The target is methyltransferase-like protein 27.

Target sequence: MHGVDGSRGMLEIARQKGLYQELKHCILGQEPLPLPTGQYDAVIIVGALSEGQVPCSVVPELLRVTKPGGFLCLTTRTNVTNLQYLAKLQGMLEDLEEQGLWAKVSTQEVEKWEKATSGQESTQNSDYISGVVYMYRKC

Starting minibinder: KIKPEPKIVIVSSGDDDDDPEKAAEQLLFQIEQIIEVLKIASKDGDEKLKRLFEQFEKFIKKFQKVIQ

Backbone model:
Amino acid sequence: MHGVDGSRGMLEIARQKGLYQELKHCILGQEPLPLPTGQYDAVIIVGALSEGQVPCSVVPELLRVTKPGGFLCLTTRTNVTNLQYLAKLQGMLEDLEEQGLWAKVSTQEVEKWEKATSGQESTQNSDYISGVVYMYRKC
Amino acid sequence: KIKPEPKIVIVSSGDDDDDPEKAAEQLLFQIEQIIEVLKIASKDGDEKLKRLFEQFEKFIKKFQKVIQ
Repeated sequence: MHGVDGSRGMLEIARQKGLYQELKHCILGQEPLPLPTGQYDAVIIVGALSEGQVPCSVVPELLRVTKPGGFLCLTTRTNVTNLQYLAKLQGMLEDLEEQGLWAKVSTQEVEKWEKATSGQESTQNSDYISGVVYMYRKC
Repeated sequence: KIKPEPKIVIVSSGDDDDDPEKAAEQLLFQIEQIIEVLKIASKDGDEKLKRLFEQFEKFIKKFQKVIQ
């Protein structure tokens, strides 16, 4: 299990606890992933693909580092403040599928995806932010 | 039976200004949701998905222990 994160504090905790076999720092969307082409059987992105965070342009890099026949798990919020980002992400995922680069395995909505820190970000005035999990297989 | 273990990478975007312990707890919470999705996807399926589910399950148990 390998880990990539933009927070050096998070990486230090993961290193001290022995959570990952290898750790890399990356400011996602500002630099290429520090990972080799076609290395991974699965790539999972969490807490990154949202409005004001990591642009959808990182998705081709996620695809690059995945082995042919490998899996990608992409996640984002589905709350009101993220709907424009979600539409852009969905368009990119569909475009890559039309190009034959991957195929959708599943879409799963998750009501309690993230704990809300403000009512503005919560879904339906709950204590949570809703999300979606996309699974794809690289061709 | 000599199958190499699947290589899995978790990619996340943290902020150095955040409390890293709270960020780790939030990441674990979300990864626990992902395992349920992976479990469903592996049910009728692909041997690779079943192996990924099993490895991810071991990782979550480890993550839960170290976060406490």

All structures and outcomes here are unverified predictions from a model, not measurements.

The first round gave the binder glutamate in place of Lys7, asparagine in place of Ser13 and glutamate in place of Pro20. These loop and helix residues had touched the target's Tyr40, Ala48, and Gly9 and Ile13, respectively. Predicted affinity stayed level, so the starting design stood. Asn13 hydrogen-bonded to the target's Gln53, but binder Asp16 lost its contacts, possibly offsetting the addition.

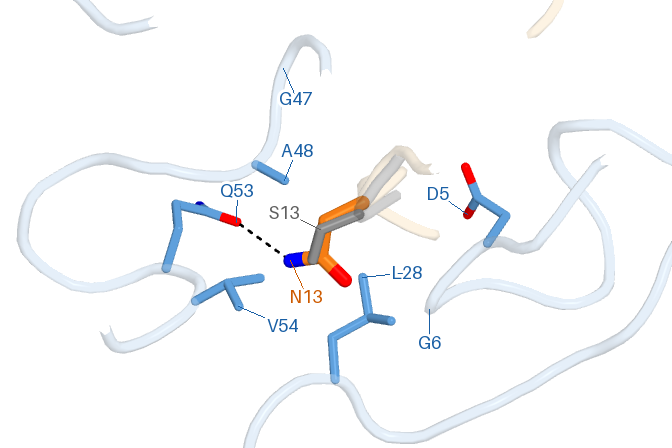
Asparagine in place of Ser13 near the target's Ala48 and Gln53, with the old side chain gray, the new one orange and target residues blue. These views use one predicted model apiece and draw its polar contacts as dashes; the text follows the consensus of the predictions, so the two can differ.

Round two put leucine in place of Ala41, leucine in place of Lys48 and methionine in place of Leu49, all in the binder's helices. Ala41 had made no lasting contact; the others lay against the target's Phe71, with Lys48 near its like-charged Arg137. The modelled interface became more stable, making this the best design so far. Leu41 and Met49 reached the target's Met135, while Leu48 stayed on Phe71. Added nonpolar cover and relief of charge repulsion probably helped, though no swap was isolated.

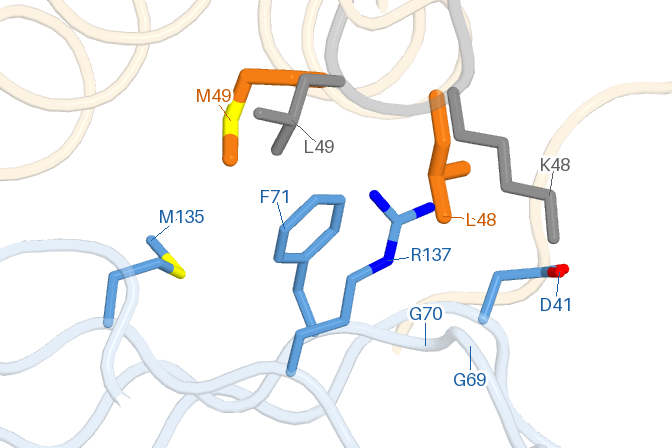
Leucine in place of Lys48 and methionine in place of Leu49, near the target's Phe71, Met135 and Arg137.

Next came leucine in place of Ile8, a strand residue touching the target's Met1 and Ala42, and phenylalanine in place of Leu52, a helix residue touching its Ala42 and Phe71. For predicted binding this was a non-event, and neither was kept. Phe52 also reached the target's Ile44 and Met135, but leucine apparently covered this patch adequately.

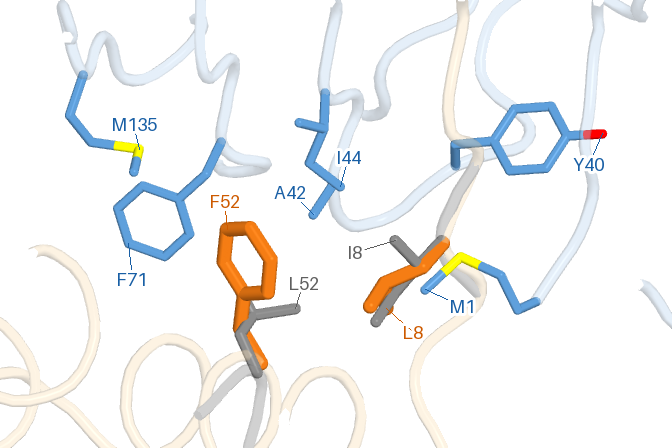
Leucine in place of Ile8 and phenylalanine in place of Leu52, near the target's Met1, Ala42 and Phe71.

Round four tried methionine in place of Ile10, valine in place of Ala24 and valine in place of Phe56. Strand residue Ile10 had touched the target's Met1 and Tyr20, Ala24 its Met10, and Phe56 its Met1 and Ile44. Computed affinity hardly moved, and the swaps were dropped. Val56 only grazed its partners, while the binder's Met10 reached the target's Ile44 and Val46, perhaps compensating.

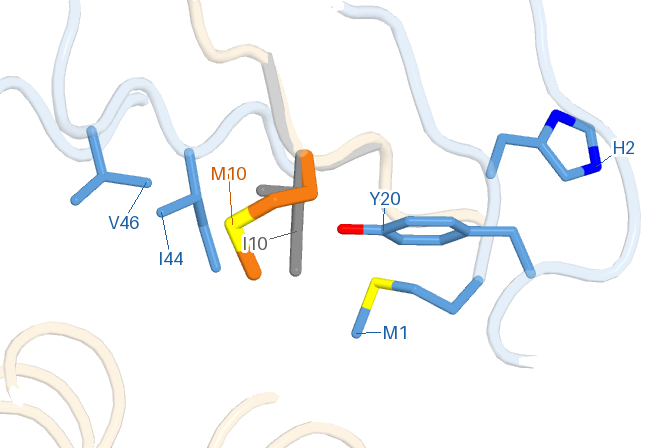
Methionine in place of Ile10, near the target's Tyr20, Ile44 and Val46.

Round five placed threonine in place of Lys7, tryptophan in place of Ile10 and leucine in place of Gln33. Lys7 had backbone hydrogen bonds to the target's Asp41 and Ala42, Ile10 to its His2 and Val4, and helical Gln33 rested on its Val110 and Trp113. The predicted interface was far less stable, and the design was discarded. Those contacts survived, but Trp10 lost the target's Met1. Its bulky ring may have fitted poorly, although the other swaps could have contributed.

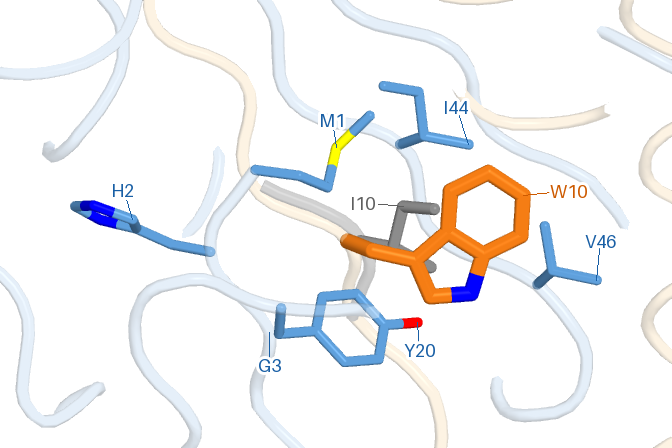
Tryptophan in place of Ile10, near the target's Met1, Tyr20 and Ile44.

Round six used serine in place of Ile10, beside the target's Met1 and Tyr20, and histidine in place of Val37, a helix residue against its Gln108 and Val133. This was a predicted loss for binding and was not kept. His37 hydrogen-bonded to the target's Ser106 and Gln108 but left Val133, and Ser10 retained only backbone bonds. Lost nonpolar packing was the likely cost.

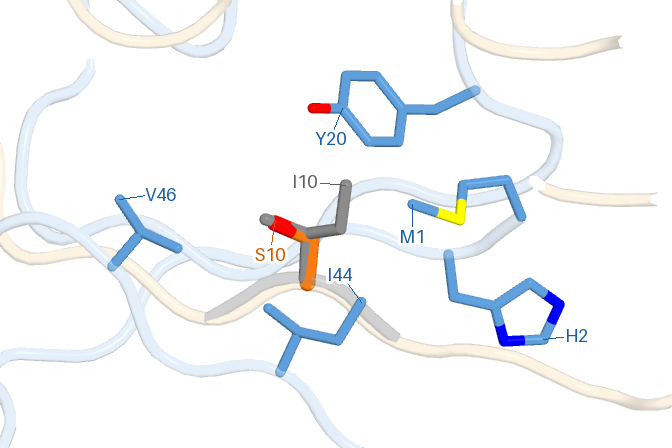
Serine in place of Ile10, near the target's Met1 and Tyr20.

Round seven introduced tryptophan in place of Ser13, beside the target's Ala48 and Gln53, and isoleucine in place of Val66, which met its Lys17 from the second helix. Predicted affinity was similar, so the best design so far remained. Trp13 spread over the target's Ile27, Leu28 and Val54, and Ile66 added its Leu19. The binder's loop seemed to have room for bulk without benefiting from it.

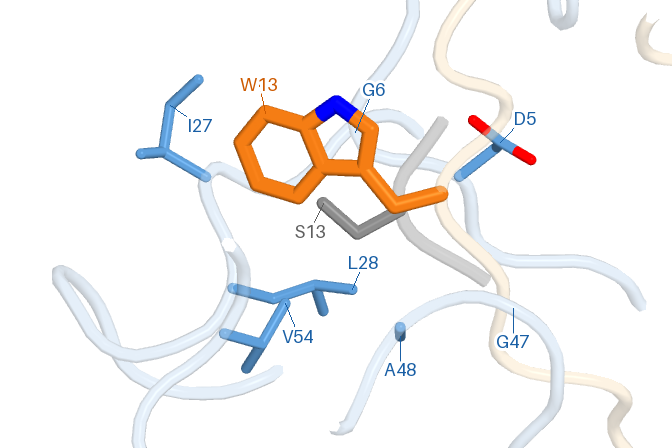
Tryptophan in place of Ser13, near the target's Ile27, Leu28 and Val54.

Round eight combined alanine in place of Ser13, lysine in place of Asp16 and leucine in place of Phe63. These had met the target's Ala48, Ser7 and Arg8, and Leu19, respectively. The modelled interface was about as stable as before, and nothing was carried forward. Ala13 and Leu63 still touched those partners, while Lys16 held no lasting contact, suggesting that Asp16's hydrogen bonds were dispensable.

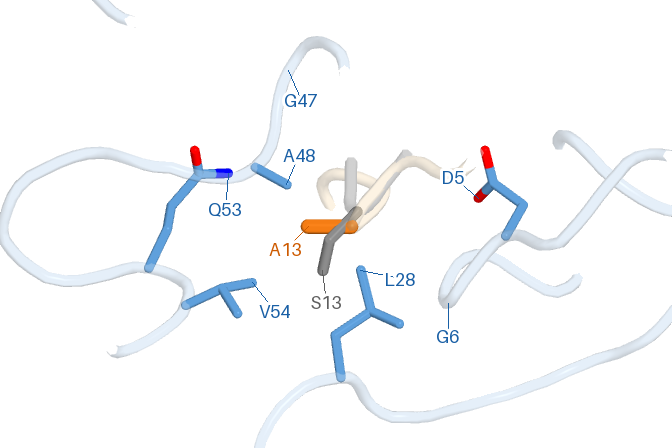
Alanine in place of Ser13, near the target's Gly6, Gly47 and Ala48.

Round nine tried leucine in place of Ile10, against the target's Met1 and Tyr20, and alanine in place of Val66, against its Lys17. The pair was a predicted gain for binding and became the best design so far. Leu10 exchanged the target's Met1 for Ile44, and Ala66 touched its Leu19 and formed a backbone hydrogen bond to Lys17. Leucine's shape may have fitted better, or alanine may have let the helix settle; their effects were not separated.

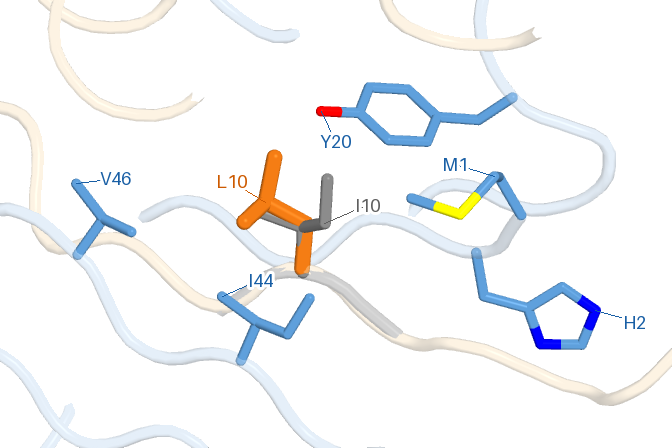
Leucine in place of Ile10, near the target's Tyr20 and Ile44.

Round ten put aspartate in place of Ser13, on the target's Ala48, and isoleucine in place of Leu52, on its Ala42 and Phe71. Computed affinity held steady, and neither was adopted. Ile52 kept the same partners, as suited a similar side chain. Asp13 hydrogen-bonded to the target's Gln53, perhaps gaining little over bonding to water.

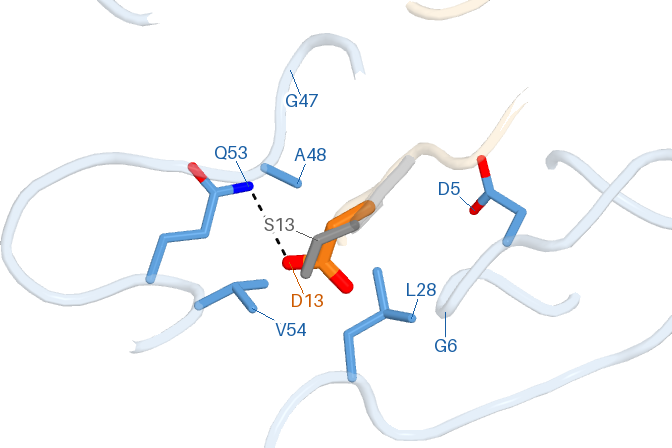
Aspartate in place of Ser13, near the target's Ala48 and Gln53.

Round eleven paired aspartate in place of Ser13, beside the target's Ala48, with valine in place of Ile34, a helix residue against its Cys73, Thr75 and Trp113. Predicted stability was much the same, and the pair was set aside. Val34 retained only Trp113, but binder Leu10 and Ile31 reached the target's Val46, possibly making up the difference.

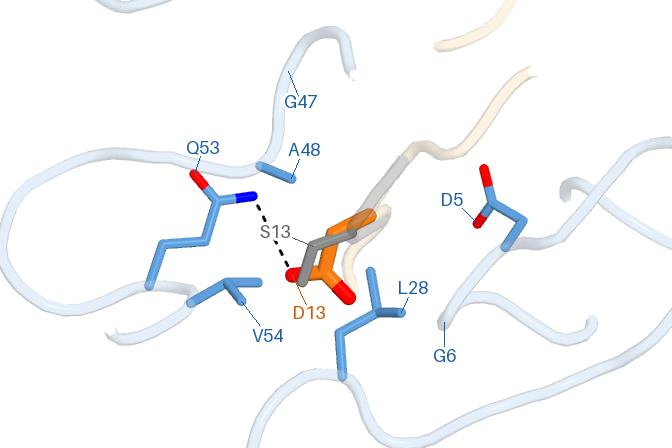
Aspartate in place of Ser13, near the target's Leu28, Gln53 and Val54.

Round twelve used serine in place of Leu10, which touched the target's Tyr20 and Ile44, and methionine in place of Leu48, which touched its Asp41 and Phe71. The model counted this a loss for binding, and it was dropped. Met48 preserved its partners, whereas Ser10 again kept only backbone bonds. Serine was probably too small and polar for this site.

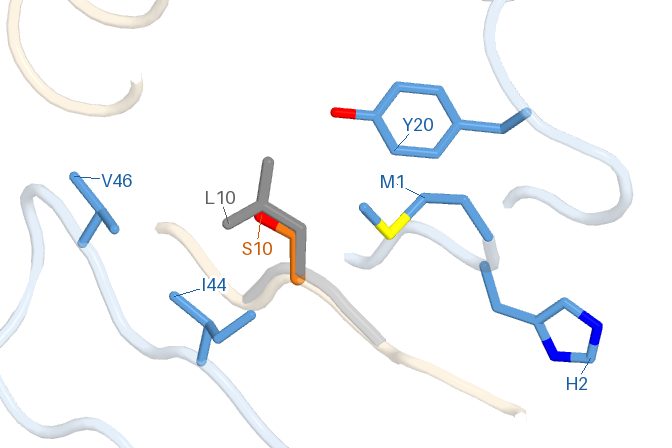
Serine in place of Leu10, near the target's Tyr20 and Ile44.

Round thirteen brought aspartate in place of Lys7, proline in place of Gly14 and valine in place of Ile34. These had contacted the target's Tyr40 and Asp41, Asp5, and the patch around Trp113, respectively. Predicted affinity barely shifted, and none was retained. Pro14 traded a backbone bond for contact with the target's Ser7 and Met10. Asp7 sat near the target's like-charged Asp41 but kept its backbone bonds, which probably mattered more.

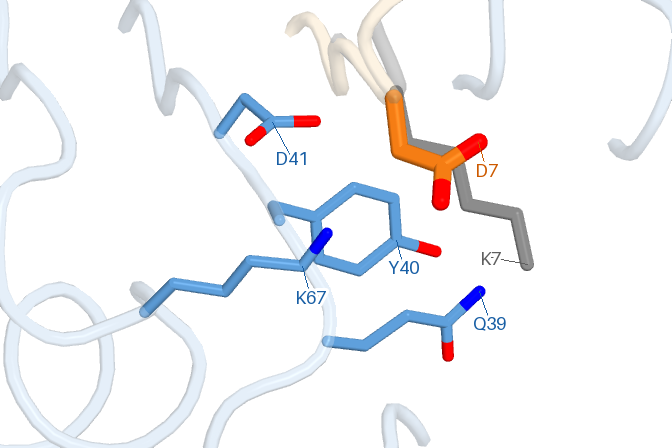
Aspartate in place of Lys7, near the target's Tyr40 and Asp41.

Round fourteen combined aspartate in place of Ser13, phenylalanine in place of Gln33 and valine in place of Ile34. Ser13 had touched the target's Ala48, and both helix residues its Trp113. The computed interface was comparably stable, leaving the best design so far unchanged. Phe33 added the target's Lys112 while binder Phe29 lost it, perhaps an even exchange, and Val34 shifted to the target's Ile44 and Cys73.

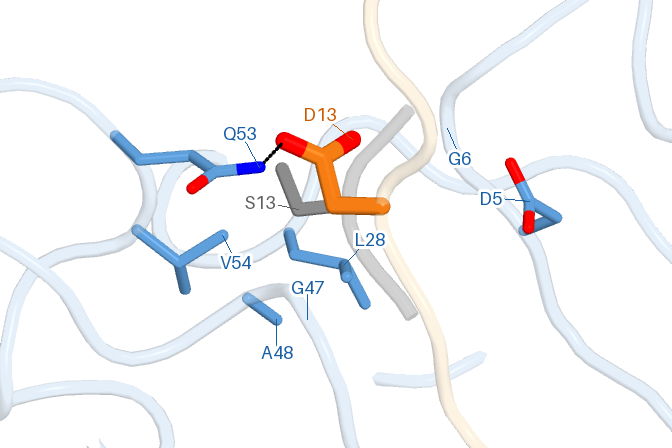
Aspartate in place of Ser13, near the target's Ala48, Gln53 and Val54.

Round fifteen tried aspartate in place of Ser13, next to the target's Ala48, and threonine in place of Asp19, a loop residue without lasting contact. Binding was predicted neither to gain nor to lose, and both were dropped. Thr19 stayed unengaged. Asp13 again bonded to the target's Gln53, but lay near its Asp5, where repulsion may have offset any benefit.

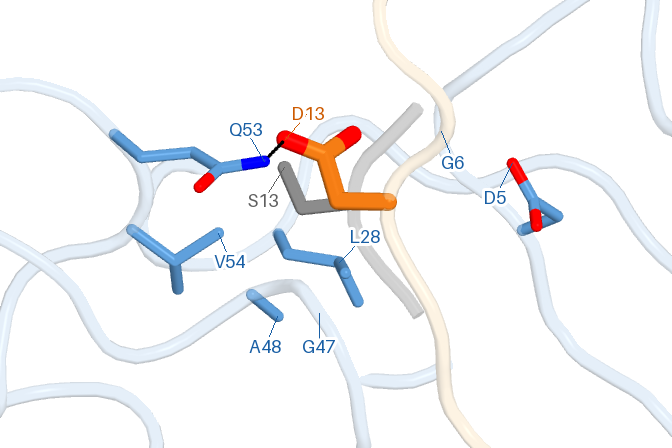
Aspartate in place of Ser13, near the target's Asp5 and Gln53.

Round sixteen placed threonine in place of Asp15, a loop residue grazing the target's Ser7, and serine in place of Gln33, on its Val110 and Trp113. Expected affinity remained level, so neither was kept. Thr15 made a backbone bond to Ser7, and Ser33 lost Val110, suggesting that this helix contact was not essential.

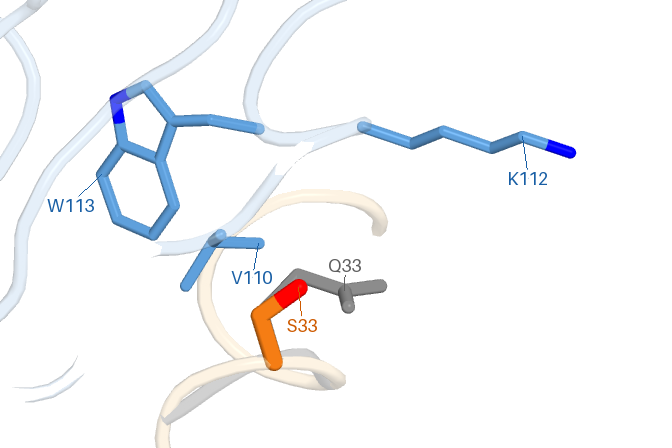
Serine in place of Gln33, near the target's Val110 and Trp113.

Round seventeen used tryptophan in place of Leu10, against the target's Tyr20 and Ile44, and tyrosine in place of Ser13, against its Ala48. The modelled interface was far less stable, and the design was discarded. Trp10 kept its partners and added the target's Val46, while Tyr13 gained its Val54, so the new contacts did not explain the drop. Since position 13 had tolerated tryptophan, crowding at position 10 was the likelier cause.

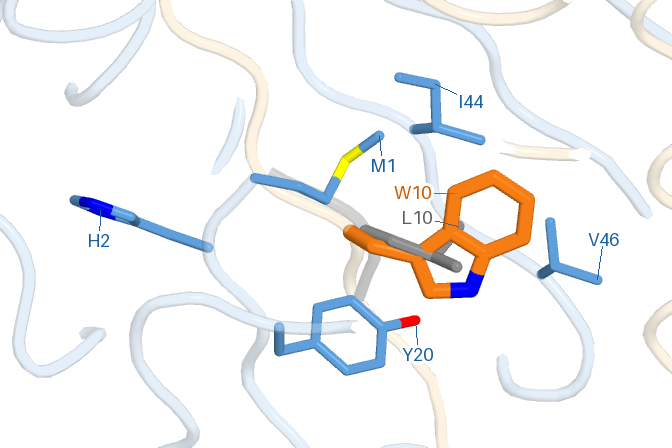
Tryptophan in place of Leu10, near the target's Tyr20, Ile44 and Val46.

The best design overall came from round nine, carrying Leu10, Leu41, Leu48, Met49 and Ala66. Its interface was confidently modelled, with stronger predicted binding than the start.

Final sequence: KIKPEPKIVLVSSGDDDDDPEKAAEQLLFQIEQIIEVLKILSKDGDELMKRLFEQFEKFIKKFQKAIQ

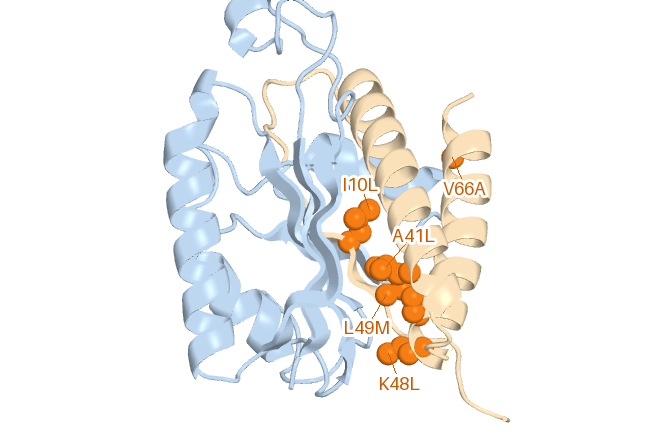
The final complex, with the target pale blue, the binder pale orange and side chains that differ from the start as orange spheres.

For this target, the predictions favored a binder whose residues 7 to 12 paired through their backbone with the target's His2 to Val4 on one side and Asp41 to Val46 on the other. Binder position 10 appeared to need a medium-sized nonpolar side chain: leucine was in the best design, and isoleucine and methionine were tolerated. Serine and tryptophan there accompanied every predicted loss and were the clearest things to avoid.

The predictions also favored nonpolar residues at binder positions 41, 48 and 49, around the target's Phe71 and Met135, with no lysine beside its Arg137. Position 52 accepted several nonpolar side chains, and alanine sufficed at 66. Binder positions 7, 13 and 33 tolerated varied chemistry, but extra contacts there brought no predicted gain.